Replacements in a minibinder for an alkyl sulfatase C-terminal domain

The target is an alkyl sulfatase C-terminal domain-containing protein from Actinomycetes.

Target sequence: MLASLSPTQLFGAIAVRVNGPRAWNEHIEIDIDLAEDGRYRLRLVNGVLTYTTAKQAHAADVSLRMPRLALPALLVGAGSMSELADLGIRVDGDADALWRLMSVLDAPDPDFAIVTP

Starting binder sequence: NNNDDDEEEKEINLLFPLIRLIFRRIRRMVKRRKASGAGASESEKEMLEALLEFLESVLEDLENEPDKSSPKFKKLIEMVKELIEMIKKILAQ

Predicted starting complex, target first:
Amino acid sequence: MLASLSPTQLFGAIAVRVNGPRAWNEHIEIDIDLAEDGRYRLRLVNGVLTYTTAKQAHAADVSLRMPRLALPALLVGAGSMSELADLGIRVDGDADALWRLMSVLDAPDPDFAIVTP
Amino acid sequence: NNNDDDEEEKEINLLFPLIRLIFRRIRRMVKRRKASGAGASESEKEMLEALLEFLESVLEDLENEPDKSSPKFKKLIEMVKELIEMIKKILAQ
Repeated sequence: MLASLSPTQLFGAIAVRVNGPRAWNEHIEIDIDLAEDGRYRLRLVNGVLTYTTAKQAHAADVSLRMPRLALPALLVGAGSMSELADLGIRVDGDADALWRLMSVLDAPDPDFAIVTP
Repeated sequence: NNNDDDEEEKEINLLFPLIRLIFRRIRRMVKRRKASGAGASESEKEMLEALLEFLESVLEDLENEPDKSSPKFKKLIEMVKELIEMIKKILAQ
């Protein structure tokens, strides 16, 4: 079958993309359910993204159910519900939390983006 | 067995939208870097290296498939190869 990056390698690569200054005031928790490939909680706090398989007492802001093969979509930053749906990604909960996370990954110079409507 | 064929078909059908999404994001990144005059950032290079590992693994699997000469597989192989070459060019800058 198709080889793919391990989930932890993927989450590590995503964590490196976090722009700490832009993410400093975010507190976002996301459940990622890969079915037989495991369940993970991603946590963005104080500008740092971490992940765990440990059971959490509190609900995440948003839950994603997805095939493992779709994980690269999170790395490159899927931007719409239709892109997620095309990849078999089901979103449950506060989808704005997902978009806020995507907005702080390796963001381009905001002055250029803001100036050109 | 029958379940293996169904699983492989699901994975192949998922690859088309995934590869297209990766193309769009990398082209967007290249456009932004060209407009700013800067090369890829360190975090972008790490993302590209991770994607390259994934895509080369996908290419190896596709080229080992018995059906690799079918139009569907040939198109997918071409798309993956093009994306790999694009990423290698960016990383070589």

All structures and binding outcomes here are computed predictions, not laboratory measurements.

1. Are L15->Y and R25->A, in the binder's first helix, likely to reinforce the interaction? Prediction: No, they likely undermine it, so the starting design remains the parent, the best design so far. Y15 keeps target L69 but loses L2. A25 still meets target V76 but cannot reproduce arginine's hydrogen bond to the G77 backbone or its salt bridge with E83. Either replacement could be responsible.

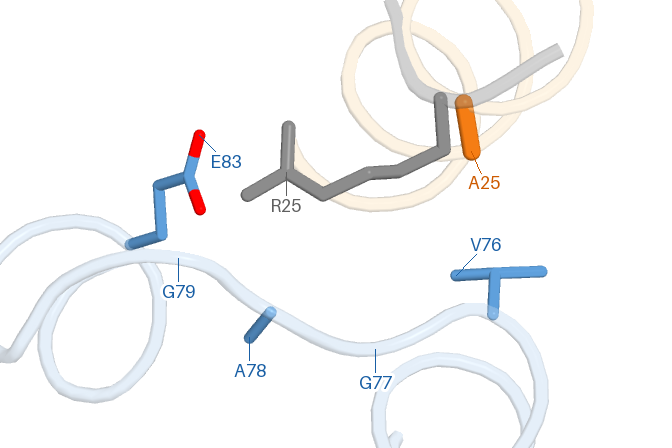
R25->A near target V76, G77 and E83, with the old side chain gray, the new one orange and target residues blue. Dashes in these pictures mark polar contacts in a single prediction; the text follows the consensus of the predictions, so the two can differ.

2. Would E11->S and R32->E, both in helix 1, leave the mutant binding any differently from the parent? Prediction: Yes, more weakly. E11 lies against target L2 and L69, which the short serine hardly reaches. Position 32 loses a faint contact with target P108, and binder S43 slips off target V16 and R17.

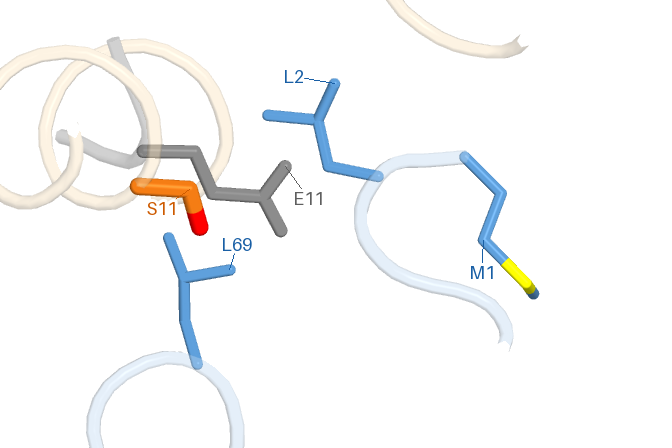
E11->S beside target M1, L2 and L69.

3. Do R25->Q and the loop replacement S41->N improve complementarity with the target? Prediction: No, binding is essentially unchanged, and the parent stays. Glutamine gives up the salt bridge to target E83 but keeps the V76 contact and the G77 hydrogen bond, suggesting that the charge is dispensable. Neither residue at 41 holds a steady contact.

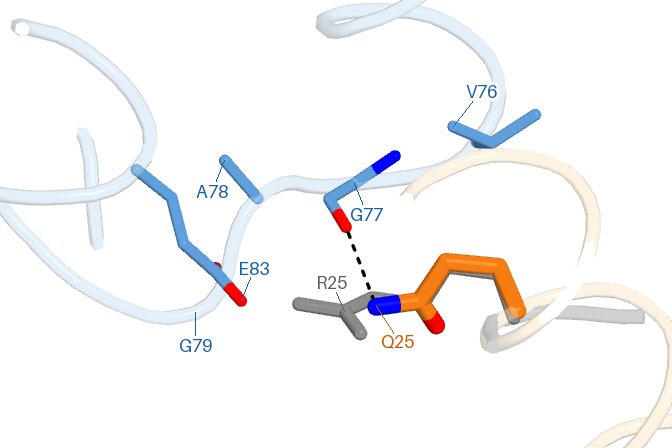
R25->Q near target V76, G77 and E83.

4. Would L14->M in helix 1 and E44->P in helix 2 make the binder better? Prediction: Probably not; it looks worse. Methionine retains target P67 and L87 but loses L69. Position 44 makes no lasting contact, yet proline may distort the helix, and neighbouring S43 does leave target V16 and R17.

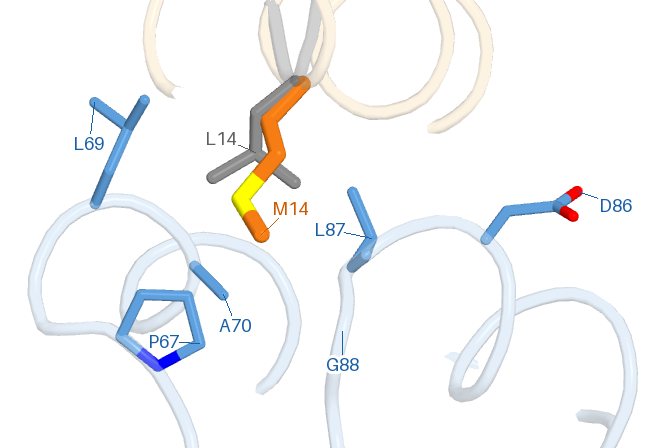
L14->M among target P67, L69 and L87.

5. Is the interaction likely to be reinforced by F54->Y and S57->D in helix 2? Prediction: No, likely undermined. Tyrosine keeps target P72, adds L5 and trades packing on L69 for a hydrogen bond to its backbone. D57 only grazes target S4 and L5. Placing a hydroxyl and a charge near leucines may cost more than the new bond returns.

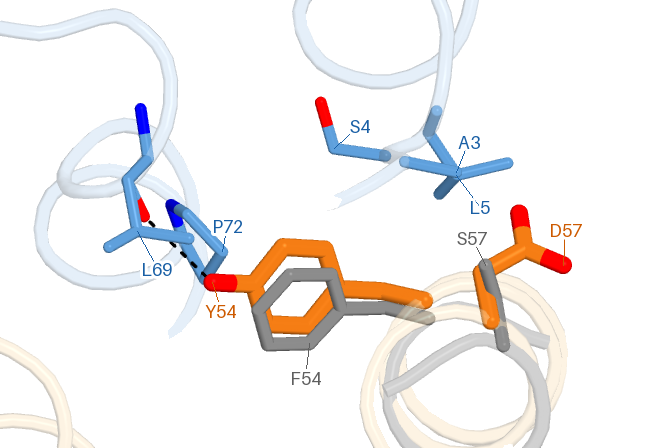
F54->Y and S57->D near target S4, L5, L69 and P72.

6. Would E11->L and L14->W change how the binder holds the target? Prediction: Yes, it binds far more weakly. L11 loses glutamate's contacts with target L2 and L69. W14 meets target L69 and A70 but abandons P67 and L87. Binder L15, L21 and M47 also lose contacts, hinting that the bulky ring shifts the binder.

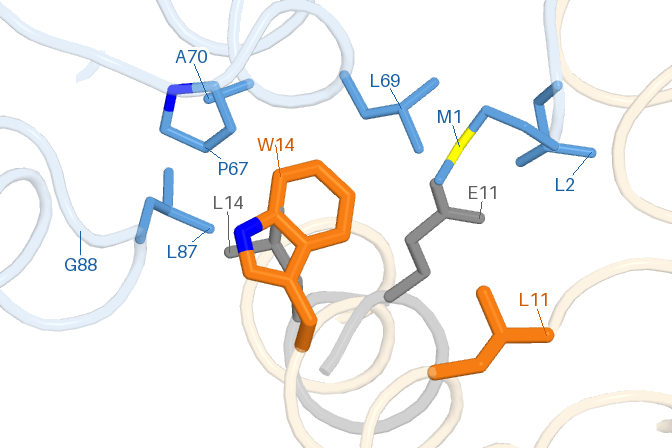
L14->W and E11->L near target L2, P67, L69, A70 and L87.

7. Do D61->S in helix 2 and V80->I in helix 3 improve the fit? Prediction: Yes, binding improves, and this mutant becomes the parent. Serine stays against target L2, while its hydrogen bond goes to the A3 backbone instead of L2's. Binder E11 now bonds to the L2 backbone, so the target's N-terminus may be better secured. I80 has no steady target contact, though it could help indirectly.

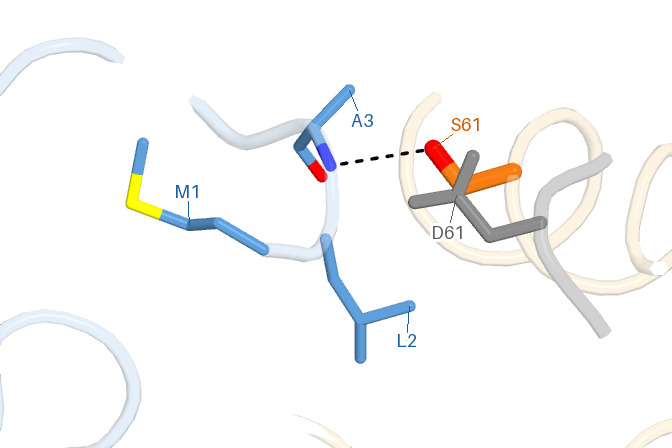
D61->S beside target M1, L2 and A3.

8. Would L18->A in helix 1 and S41->T in the loop make the binder better? Prediction: Probably not; it looks much worse. L18 nestles among target P72, A73 and L87, whereas alanine only brushes L69 and L87, presumably leaving a hydrophobic gap. Binder E11 also loses its new hydrogen bond. Position 41 stays clear of the target.

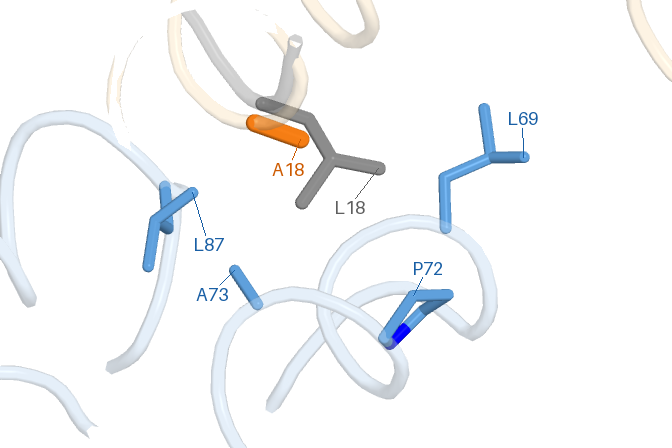
L18->A among target L69, P72, A73 and L87.

9. Are L14->I, together with E46->V and S57->V in helix 2, likely to reinforce the interaction? Prediction: Yes, likely reinforced, and all three enter the parent. I14 keeps target P67, L69 and L87 while releasing A70. V46 adds target A13 to the V16 contact. V57 exchanges hydrogen bonds to the target's A3 and S4 backbone for packing on A3. Compact nonpolar side chains plausibly suit these surfaces, but no single replacement can be credited.

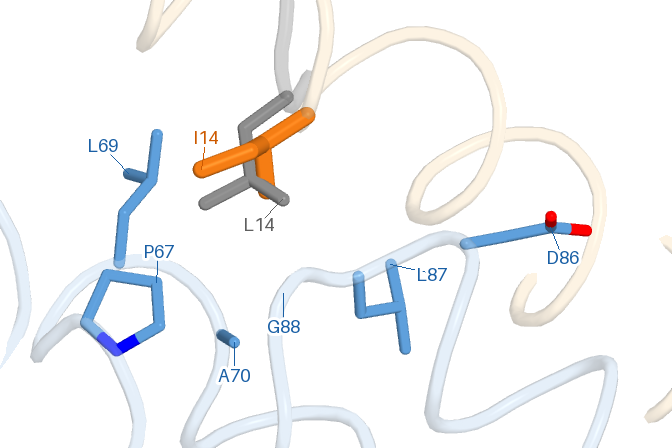
L14->I among target P67, L69, A70 and L87.

10. Would L18->M and R25->I leave the mutant binding any differently? Prediction: Yes, more weakly. Methionine keeps leucine's partners and adds target A70. Isoleucine retains target V76 but, like alanine, cannot bond to G77 or E83. Binder I14 and I22 also lose target L69 and V76, respectively. The missing G77 bond is a plausible cause, though methionine may contribute.

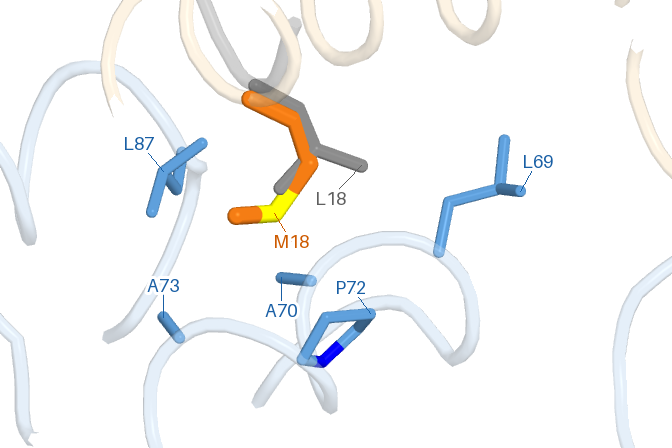
L18->M among target A70, P72, A73 and L87.

11. Do E7->A and E11->D in helix 1 improve complementarity? Prediction: No, binding is about the same, and the parent stays. A7 removes a negative charge near target E36, with no evident benefit. D11 loses target M1 but preserves the L2 backbone bond and the packing on L2 and L69, so the shorter acid seems adequate.

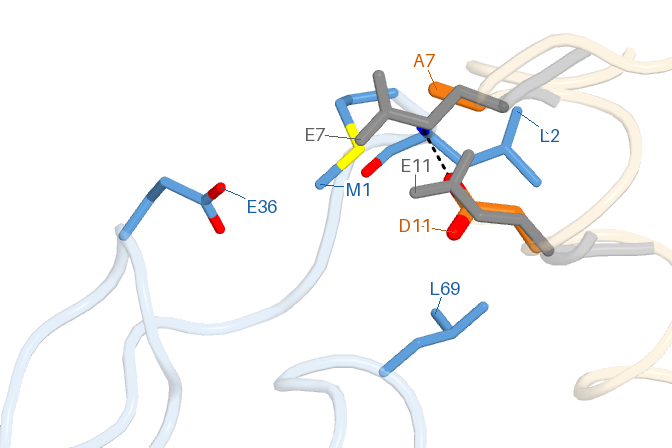
E11->D and E7->A near target M1, L2, E36 and L69.

12. Would E11->F and V46->S make the binder better? Prediction: Probably not; it looks worse. Phenylalanine covers target L2 and L69 but loses M1 and cannot make the backbone hydrogen bond. S46 loses target A13 and scarcely reaches V16. Either loss could explain the decline.

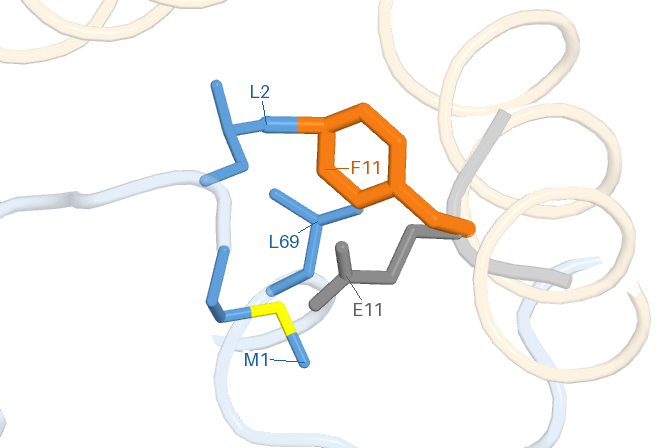
E11->F beside target M1, L2 and L69.

13. Is the interaction likely to be reinforced by S41->T and, in helix 2, L62->T? Prediction: No, likely left as is, so neither is kept. T41 drops a faint contact with target D106. T62 loosens leucine's hold on target L2, while binder S61 gains packing on A3. The apparent tolerance of T41 points to L18->A as the main problem in mutant 8.

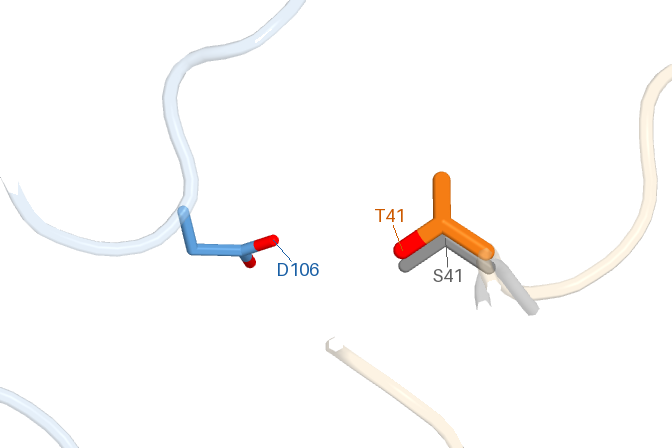
S41->T near target D106.

14. Would E7->K, I14->T and L18->A change the binder's hold? Prediction: Yes, it binds more weakly. K7 gains a salt bridge with target E36 and rests on M1. However, the more polar T14 trades target L87 for A70, and A18 again withdraws from P72 and A73. The lost hydrophobic packing probably outweighs the new charge pair.

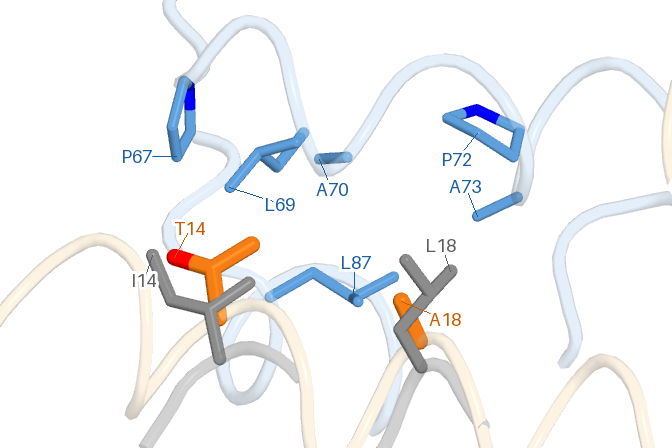
I14->T and L18->A near target P67, L69, A70, P72, A73 and L87.

15. Do V57->F and V58->I in helix 2 improve the fit? Prediction: No, binding worsens. F57 extends from target A3 to S4, and I58 settles on target L2 where valine only skimmed A3 and L69. These added contacts do not explain the decline.

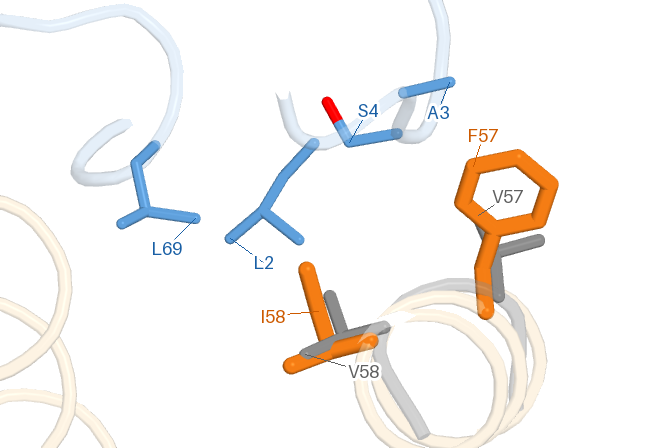
V57->F and V58->I near target L2, A3, S4 and L69.

16. Would E8->F in helix 1 and A50->T in helix 2 make the binder better? Prediction: Probably, yes, and this mutant becomes the parent. F8 lies against target L2, where the parent's glutamate has no steady contact. T50 presses on target A13 and L75, which alanine hardly reaches, although binder V46 lets go of A13. Both may bury more nonpolar surface; their separate shares are unknown.

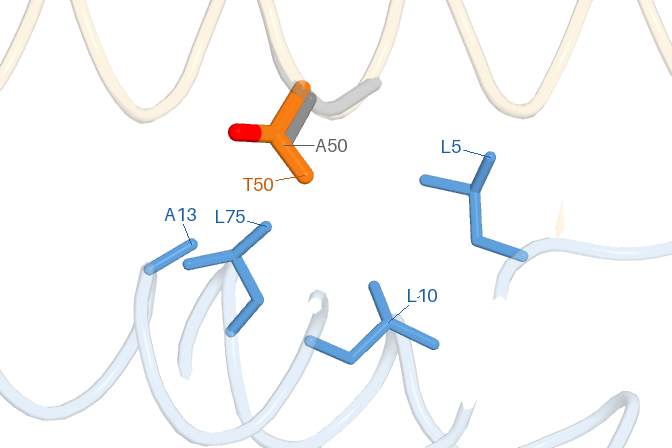
A50->T near target L5, A13 and L75.

17. Are I19->V and R25->K in helix 1 likely to reinforce the interaction? Prediction: No, it likely stays as is, and so does the parent. Position 19 makes no steady target contact. Lysine, like glutamine, keeps target V76 and the G77 bond without bridging to E83. Binder L15 and I22 lose target L2 and V76, respectively, at little apparent cost.

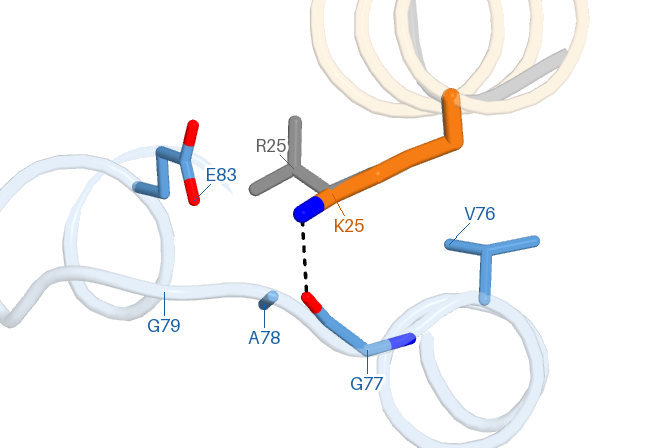
R25->K near target V76, G77 and E83.

18. Would R25->K with K45->R in helix 2 leave the mutant binding any differently? Prediction: No, essentially no differently, so the parent stands. Neither residue at 45 engages the target. K25 again holds target V76 and G77 without E83, supporting the idea that the backbone bond matters more than the salt bridge.

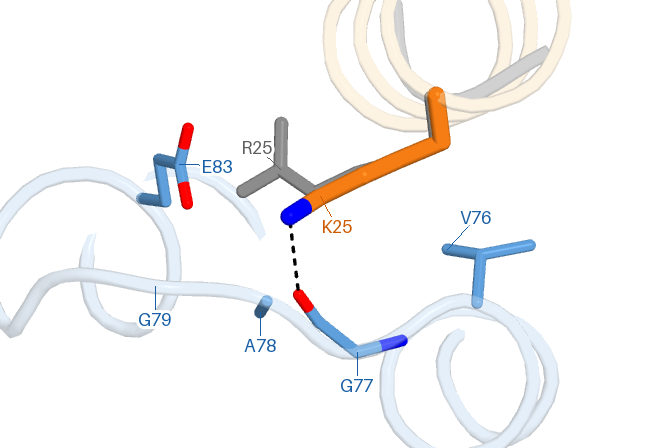
R25->K, from the mutant that also carries K45->R, near target V76, G77 and E83.

The best design overall is mutant 16, which carries E8->F, L14->I, E46->V, A50->T, S57->V, D61->S and V80->I. It is predicted to bind far better than the start, with a confidently modelled interface.

Final binder sequence: NNNDDDEFEKEINILFPLIRLIFRRIRRMVKRRKASGAGASESEKVMLETLLEFLEVVLESLENEPDKSSPKFKKLIEMIKELIEMIKKILAQ

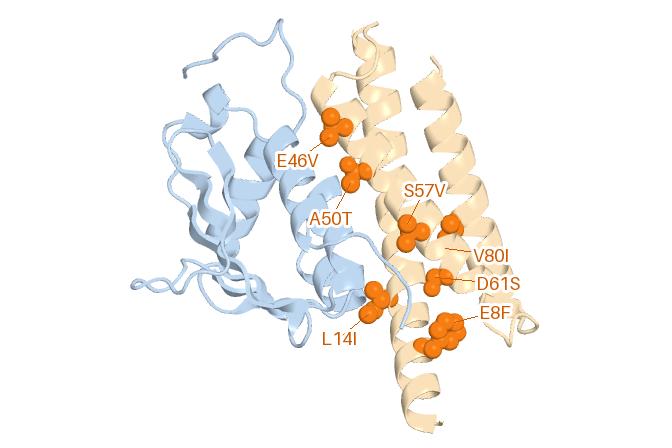
The whole final complex, with the target pale blue, the binder pale orange and side chains that differ from the start as orange spheres.

What does this target want from a binder? The predictions favor close hydrophobic packing from two helices. In helix 1, that means leucine at 18 against target P72, A73 and L87, and isoleucine or leucine at 14 against P67 and L87. In helix 2, the favored design has V46 on target V16, T50 on A13 and L75, and F54 on L5, L69 and P72. Binder L21, M47 and L51 pack around target V76, and R24 pairs with E83, though these positions are untested.

The predictions also favor hydrogen bonds to exposed target backbone: from an acid at 11 to L2, from serine at 61 to A3, and from a long donor at 25 (arginine, lysine or glutamine) to G77. Binder F8, L15 and V57 add nonpolar cover over the target's N-terminus.

Most replacements are tested in combination, so blame is tentative. Still, the predictions argue against alanine at 18, tryptophan at 14, nonpolar residues at 11 or 25, and extra bulk at 57 and 58.